# Side-chain requirements of a minibinder for a PRC-barrel domain

An exposed β-strand offers a binder backbone hydrogen bonds, but these alone confer little specificity, so the neighbouring side chains must also fit a mixed greasy and polar surface. This was the problem posed by a PRC-barrel domain-containing protein from Methanocorpusculaceae. All structures and binding effects described here were computed by a structure prediction model, and are presumably reasonable estimates, but none was measured.

Target sequence: MQSEQFTHNIRRKRVMSTDGKIIGQIKNVTFDAPTGQLRALVIRPDAGFDTTGYKLENDAITLPFEAVKDITDFIVVDRYMLR

Starting minibinder, 85 residues: SPWAGLLDILLGYAETGPPAPKGGKEVRANFDEEEDGPEFENITLAELKTSLEAMLAFFRKQDSKIAKKYAKLLEAMIAEVEAAQ

Co-folded model of the target and the binder:
């Protein structure tokens, strides 16, 4: 068993919620210079994802890095960690 | 390109690395529409190099195959930044 879940191009790695819903794909991230510490994920939602109640900026949802709960074949996030 | 692995590195560092200091500078890595890696915003080459070196130092202390893979990617990224300076 290798780290095959880390060999995928991240632009192709999907984002899913802890409640089992597929959200979309990473558009960009923000991080701290000079430390390299991740701050936020910016996710482009799939057409089938219900974005009601989300603040969309340039057609994307922003979640803090603390929302990431697991990294498997998906980036697994708590989609309610918005504030 | 080593930059294709940058997001995995950032996520791994966030999961296991030190917390960000207060009052830092927020920068953006755009993965959208990029074939060979991210486009960076709001960062100088010196700042980017410093960030990569911090992550490299962290992963060099790890004793795992994935940390060694990340360290090699980070070394290649740093070399590219140095060449561009």
């Amino acid at each position: 068993m290798q780290s095959e879940q880390f060999t995928h191009n991240i632009r192709r790695k999907r984002v899913m919620s802890t409640d089992g819903k597929i959200i979309g794909q990473i558009k960009n991230v923000t991080f701290d210079a000079p430390t390299g510490q991740l701050r936020a994920l910016v996710i482009r939602p799939d057409a089938g994802f219900d974005t009601t109640g989300y603040k969309l900026e340039n057609d994307a949802i922003t979640l803090p890095f603390e929302a990431v709960k697991d990294i498997t074949d998906f980036i697994v996030v708590d989609r309610y960690m918005l504030r | 390109s080593p930059w294709a692995g940058l997001l995995d590195i950032l996520l791994g560092y966030a999961e296991t690395g030190p917390p960000a200091p207060k009052g830092g500078k927020e920068v953006r890595a755009n993965f959208d529409e990029e074939e060979d890696g991210p486009e960076f915003e709001n960062i100088t080459l010196a700042e980017l190099k410093t960030s990569l070196e911090a992550m490299l130092a962290f992963f060099r202390k790890q004793d795992s195959k994935i940390a060694k893979k990340y360290a090699k990617l980070l070394e290649a990224m740093i070399a590219e930044v140095e060449a561009a300076q």

The binder's first strand paired with the target strand around Val29 and Phe31. Its first helix lay against target Ile26, Leu38, Ile71 and Ile75, and its second against the target loop at Pro34. Each mutant carried one substitution in the binder and was compared with the working design, the best obtained up to that point.

## 1. Phe31Val

Replacing binder Phe31, in the loop after the first strand, with valine lowered predicted affinity. The ring had packed against target Ile10 and Val29, and the backbone had bonded to target Arg11 and Lys27. Of these, only the Lys27 bond survived, suggesting that valine was too short to anchor the loop.

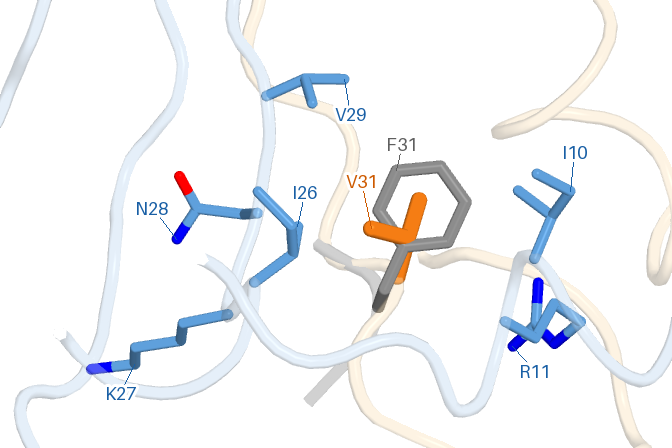
Phe31Val near target Ile10, Arg11, Lys27 and Val29, with the old side chain gray, the new one orange and target residues blue. Here and below, any dashes link polar atoms that lie close in one sampled model; the text goes by what most predictions agree on, which may be fewer bonds.

## 2. Leu10Pro

Predicted affinity was lower for Leu10Pro, in the first helix. Leucine had rested on target Phe31, whereas the mutant could not be placed reliably. Proline lacks an amide hydrogen and probably disturbed the helix as well as removing a hydrophobic contact.

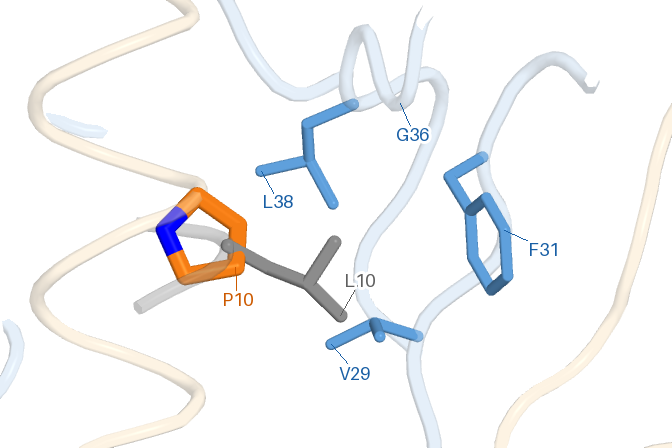
Leu10Pro with target Val29, Phe31 and Leu38.

## 3. Gly24Trp

Gly24Trp, in the loop before the first strand, reduced predicted affinity. The glycine backbone had hydrogen-bonded to target Arg39, but tryptophan left the binding mode uncertain. The loop may have needed glycine's flexibility or small size.

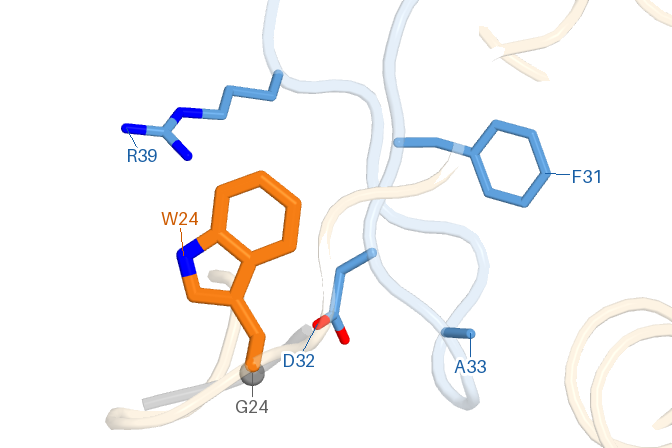
Gly24Trp with target Asp32, Ala33 and Arg39.

## 4. Phe31Gln

Glutamine in place of binder Phe31 also gave lower predicted affinity, and no dependable complex emerged. A polar amide is a poor partner for target Ile10 and Val29. Together with the valine mutant, this suggested a need for both bulk and hydrophobicity.

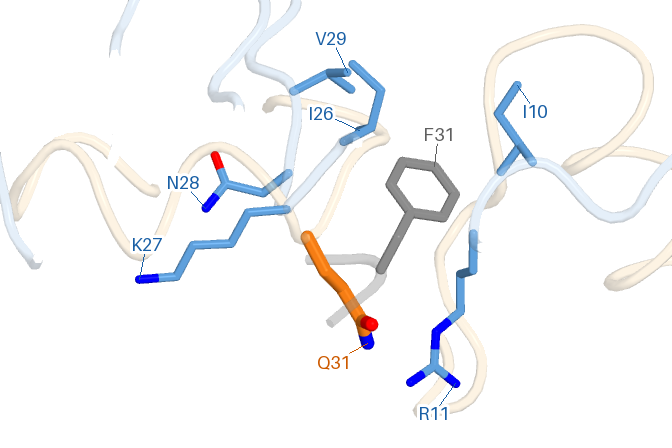
Phe31Gln, laid onto the earlier design's pose, with target Ile10, Lys27 and Val29.

## 5. Leu11Ala

With Leu11Ala, predicted affinity fell. This first-helix leucine had reached a hydrophobic patch formed by target Leu38, Ile71 and Ile75. The mutant's position on the target was unresolved, plausibly because a methyl group could not cover that patch.

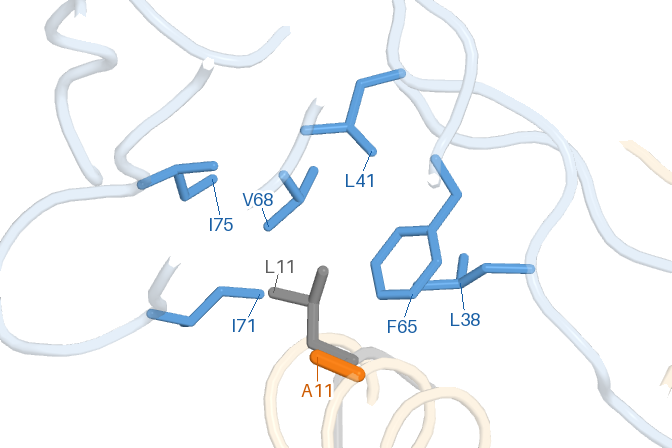
Leu11Ala with target Leu38, Ile71 and Ile75.

## 6. Lys25Ala

The Lys25Ala mutant, altered just before the first strand, had lower predicted affinity. Its main chain still paired with target Ala33, but the hydrogen bond from the binder backbone to target Asp32 disappeared.

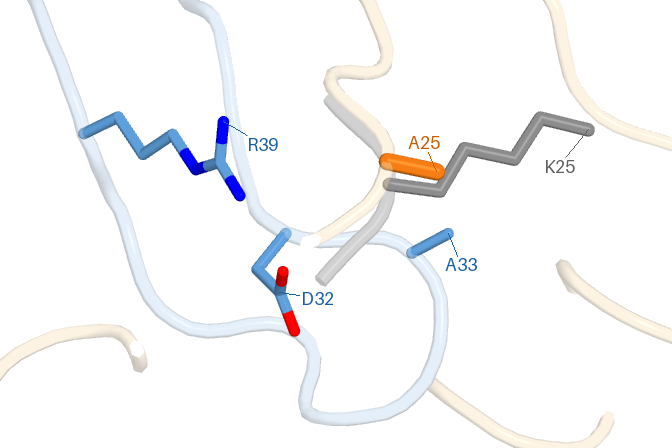
Lys25Ala with target Asp32, Ala33 and Arg39.

## 7. Lys25Met

Lys25Met likewise lowered predicted affinity. Yet methionine kept both backbone bonds and added packing on target Ala33, while binder Pro21 gained contact with target Asp32. The contacts therefore did not explain the decline. Both replacements removed a positive charge near that aspartate, which may have mattered, although no salt bridge had been seen.

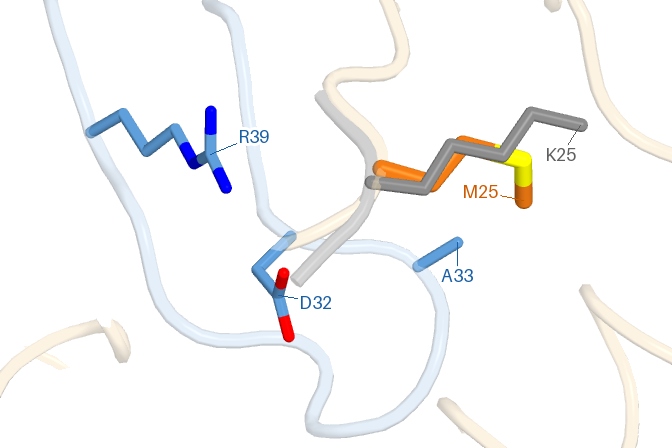
Lys25Met with target Asp32, Ala33 and Arg39.

## 8. Glu26Val

In the first strand, Glu26Val brought predicted affinity down. Valine still lay against target Thr30 and Arg39 but could not reproduce glutamate's hydrogen bond to Thr30. A carboxylate presumably suited these hydroxyl and guanidinium neighbours better than a hydrocarbon did.

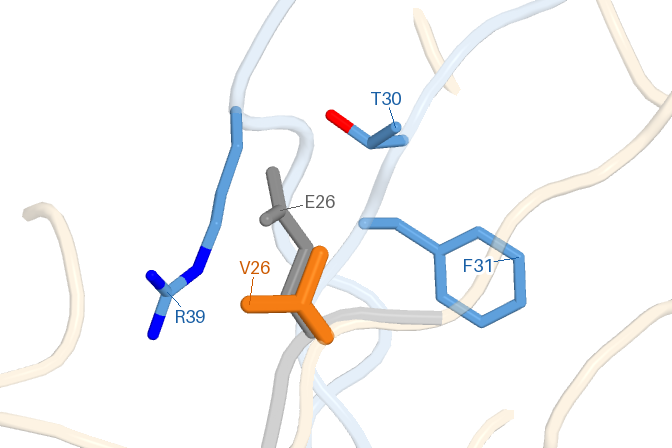
Glu26Val with target Thr30 and Arg39.

## 9. Val27Leu

Lower predicted affinity followed Val27Leu, at the next strand position. Valine had paired with the backbone of target Phe31 and touched its ring and target Ala33. Leucine yielded no trustworthy arrangement, perhaps because the longer side chain crowded the paired strands.

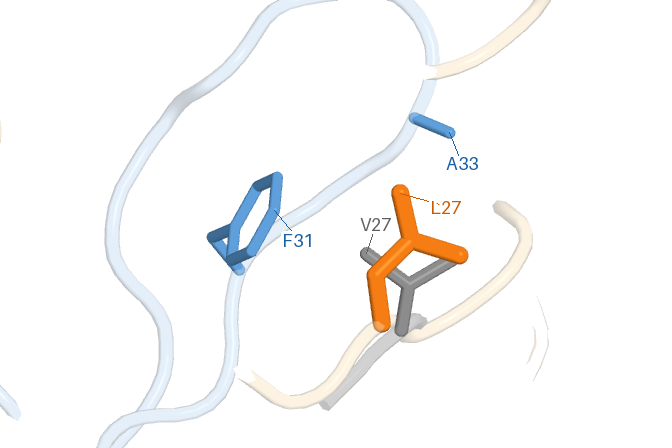
Val27Leu with target Phe31 and Ala33.

## 10. Phe40Tyr

Phe40Tyr, in the second strand, decreased predicted affinity. Phenylalanine had packed against target Phe31, and with tyrosine the complex became uncertain. The added hydroxyl may have lacked room or a hydrogen-bonding partner in these nonpolar surroundings.

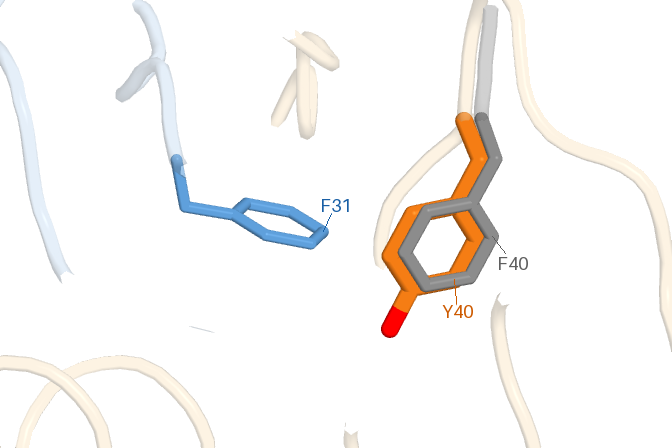
Phe40Tyr with target Phe31.

## 11. Tyr13His

Predicted affinity was higher for Tyr13His, in the first helix. Histidine retained tyrosine's packing on target Gly36 and Gln37 and added a hydrogen bond to the Gly36 backbone. The smaller ring apparently placed a polar nitrogen within reach of that loop. Elsewhere, binder Pro21 met target Asp32, and binder Leu11 lost contact with target Leu38. This mutant became the working design.

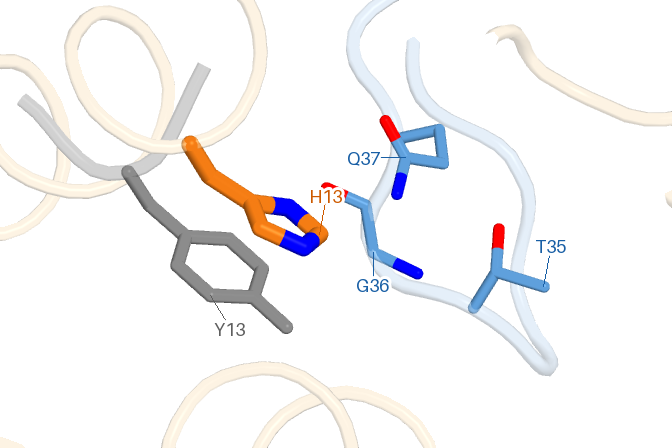
Tyr13His with target Thr35, Gly36 and Gln37.

## 12. Arg28Ala

Arg28Ala left predicted affinity about the same and was not retained. This first-strand arginine had hydrogen-bonded to target Asn28 and lain against target Thr30, whereas alanine only grazed the strand. Binder Asn30 also lost its bond to target Asn28, so these probably exposed polar contacts seemed to contribute little.

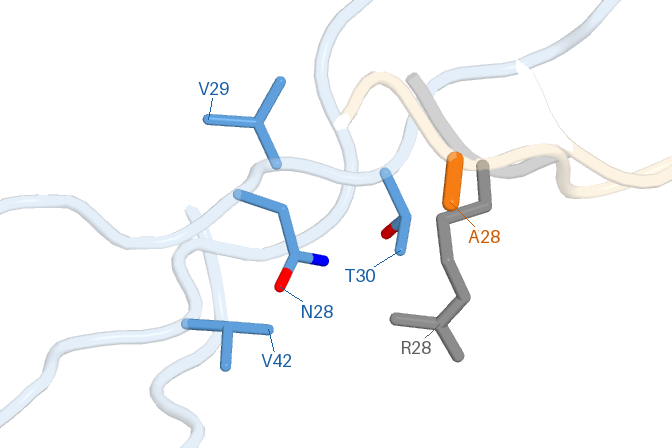
Arg28Ala with target Asn28, Thr30 and Val42.

## 13. Lys25Ala with His13

Repeated in the new working design, Lys25Ala again lowered predicted affinity. Here lysine had packed on target Ala33, and alanine preserved only the backbone bond. Binder Ile43 also lost contact with target Phe31. Given the methionine result, lost packing was unlikely to be the whole explanation.

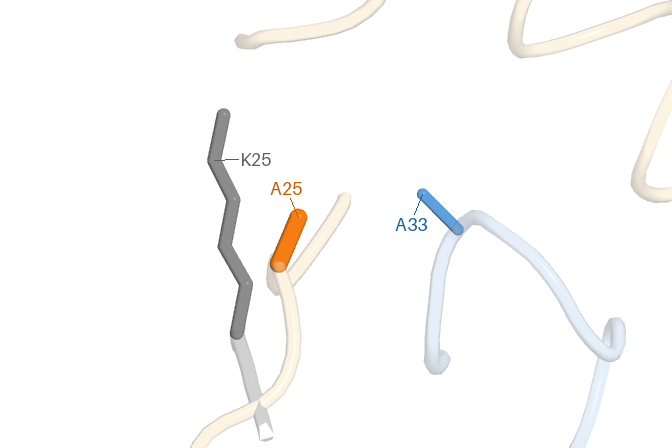
Lys25Ala with target Ala33.

## 14. Glu26Phe

Predicted affinity dropped with Glu26Phe. Like valine, phenylalanine packed on target Thr30 and Arg39 without bonding to Thr30. Nearby, binder Pro21 lost contact with target Thr35, and binder Gly24 and Arg28 lost their hydrogen bonds to target Arg39 and Asn28, respectively. Nonpolar bulk again seemed a poor replacement for the carboxylate.

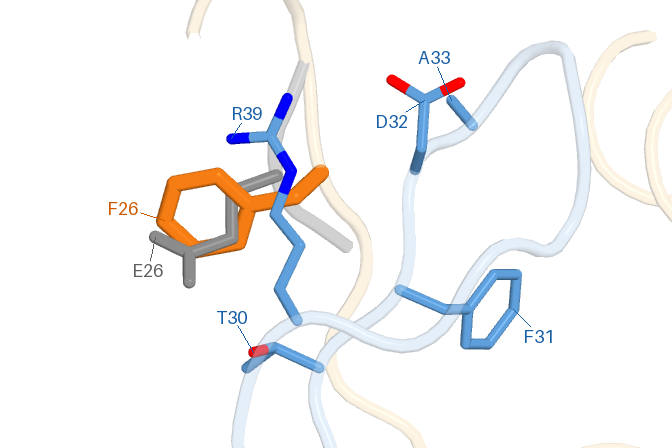
Glu26Phe with target Thr30, Asp32 and Arg39.

## 15. Glu35Gln

Predicted affinity was essentially unchanged by Glu35Gln, which was not kept. Glutamate, in the loop after the first strand, had touched target His8, while glutamine made no persistent contact. Neither the charge nor the contact appeared important.

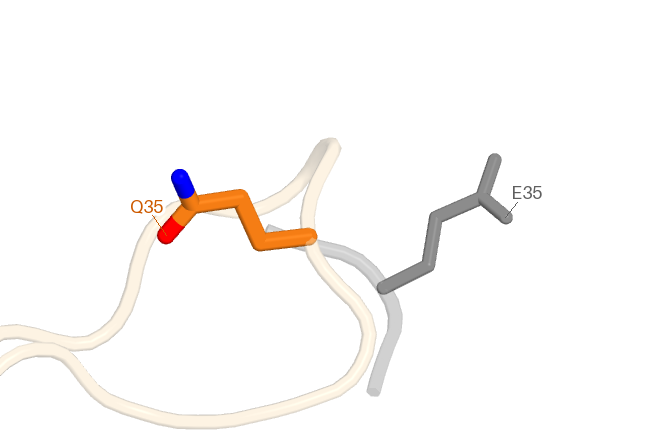
Glu35Gln, with the old binder laid onto the new pose and no target residue close enough to be drawn.

## 16. Ala29Ser

Ala29Ser, in the first strand, gave much lower predicted affinity. Serine kept the backbone pairing with target Val29 and touched target Phe31, but the binder shifted. Binder Asp32 lost its backbone bond to target Lys27, while binder Leu7 gained contact with target Ile10. Burying a hydroxyl among hydrophobic side chains may have been costly.

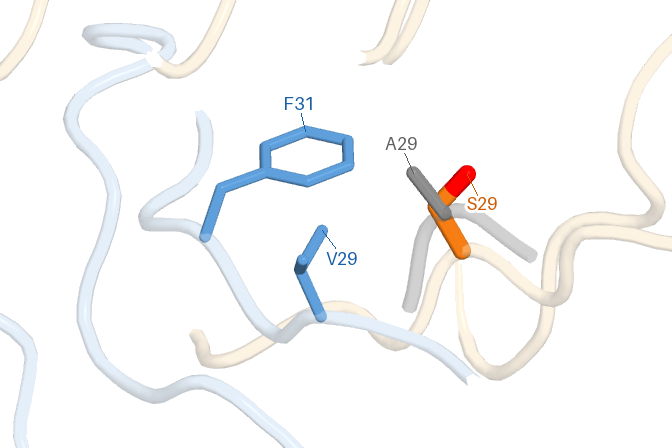
Ala29Ser with target Val29 and Phe31.

## 17. Val27Asn

For Val27Asn, predicted affinity was far lower. Valine's fit against target Phe31 and Ala33 gave way to a complex that could not be modelled with confidence. Asparagine is polar and a weak strand former, and either property could have disrupted the pairing.

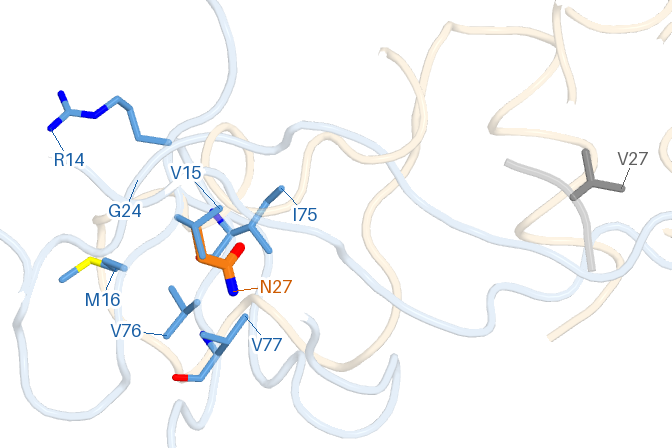
Val27Asn, laid onto the earlier design's pose, with target Arg14, Val15, Met16 and Ile75.

## 18. Val27Ala

Val27Ala raised predicted affinity and was carried forward with His13. Alanine kept the backbone pairing and packing with target Phe31 but no longer touched target Ala33. In the first helix, binder Leu7 reached target Lys13, Leu10 moved from target Phe31 to Leu38, and Leu11 regained target Leu38. Binder Asp32 lost its backbone bond to target Lys27. A small nonpolar residue may have let the helix settle more favourably, consistent with the leucine and asparagine results.

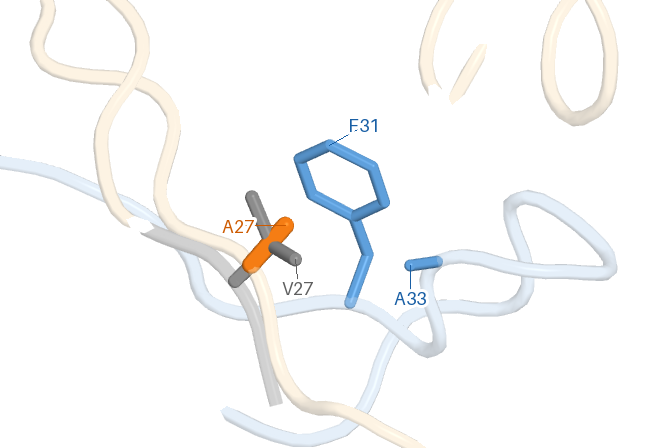
Val27Ala with target Phe31 and Ala33.

## 19. Asp32His

Asp32His made no appreciable difference to predicted affinity and was not adopted. Neither residue at this binder loop position held a lasting contact with the target. Binder Arg28 gained packing on target Thr30, and binder Phe31 on target Ile26 and Asn28, while binder Leu7 lost target Lys13, with no evident net benefit.

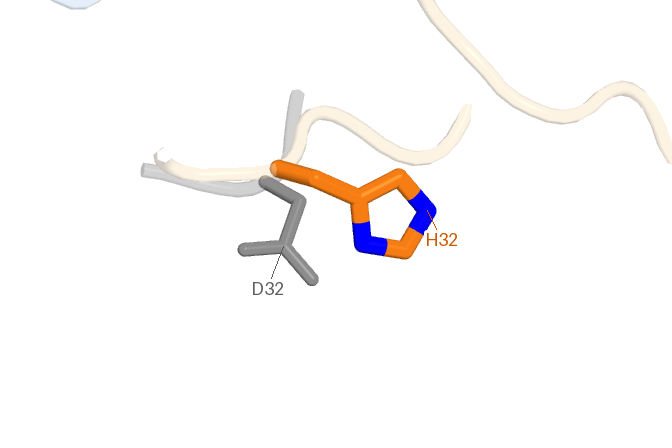
Asp32His, with no target residue close enough to be drawn.

## The resulting design and what the target requires

The best design combined Tyr13His and Val27Ala. Its predicted affinity was far higher than that of the starting design, and its interface was modelled with confidence.

Final sequence: SPWAGLLDILLGHAETGPPAPKGGKEARANFDEEEDGPEFENITLAELKTSLEAMLAFFRKQDSKIAKKYAKLLEAMIAEVEAAQ

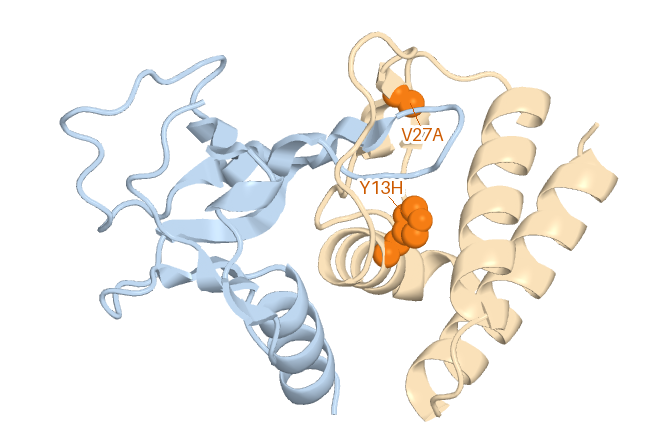
The final complex, with the target pale blue, the binder pale orange and side chains that differ from the start shown as orange spheres.

The predictions favoured a binder strand paired along the target backbone from Lys27 to Ala33, with small nonpolar side chains facing target Phe31 and Val29. Alanine served best among the residues tried at binder positions 27 and 29. Larger hydrophobic residues were preferred around this strand: binder Leu10 and Leu11 for the patch around target Leu38, binder Phe31 for target Val29, and binder Phe40 for target Phe31.

At the polar margin, the predictions favoured binder His13 bonding to the target Gly36 backbone, glycine at 24, lysine at 25 and glutamate at 26, which formed a salt bridge with target Arg39 in the final model. Binder positions 28, 32 and 35 tolerated the substitutions tested. The changes to avoid, on this computed evidence, were proline within the first helix, extra bulk at 24 or 27, shortened hydrophobic anchors at 11 or 31, nonpolar residues at 25 or 26, and polar groups at 27, 29, 31 or 40.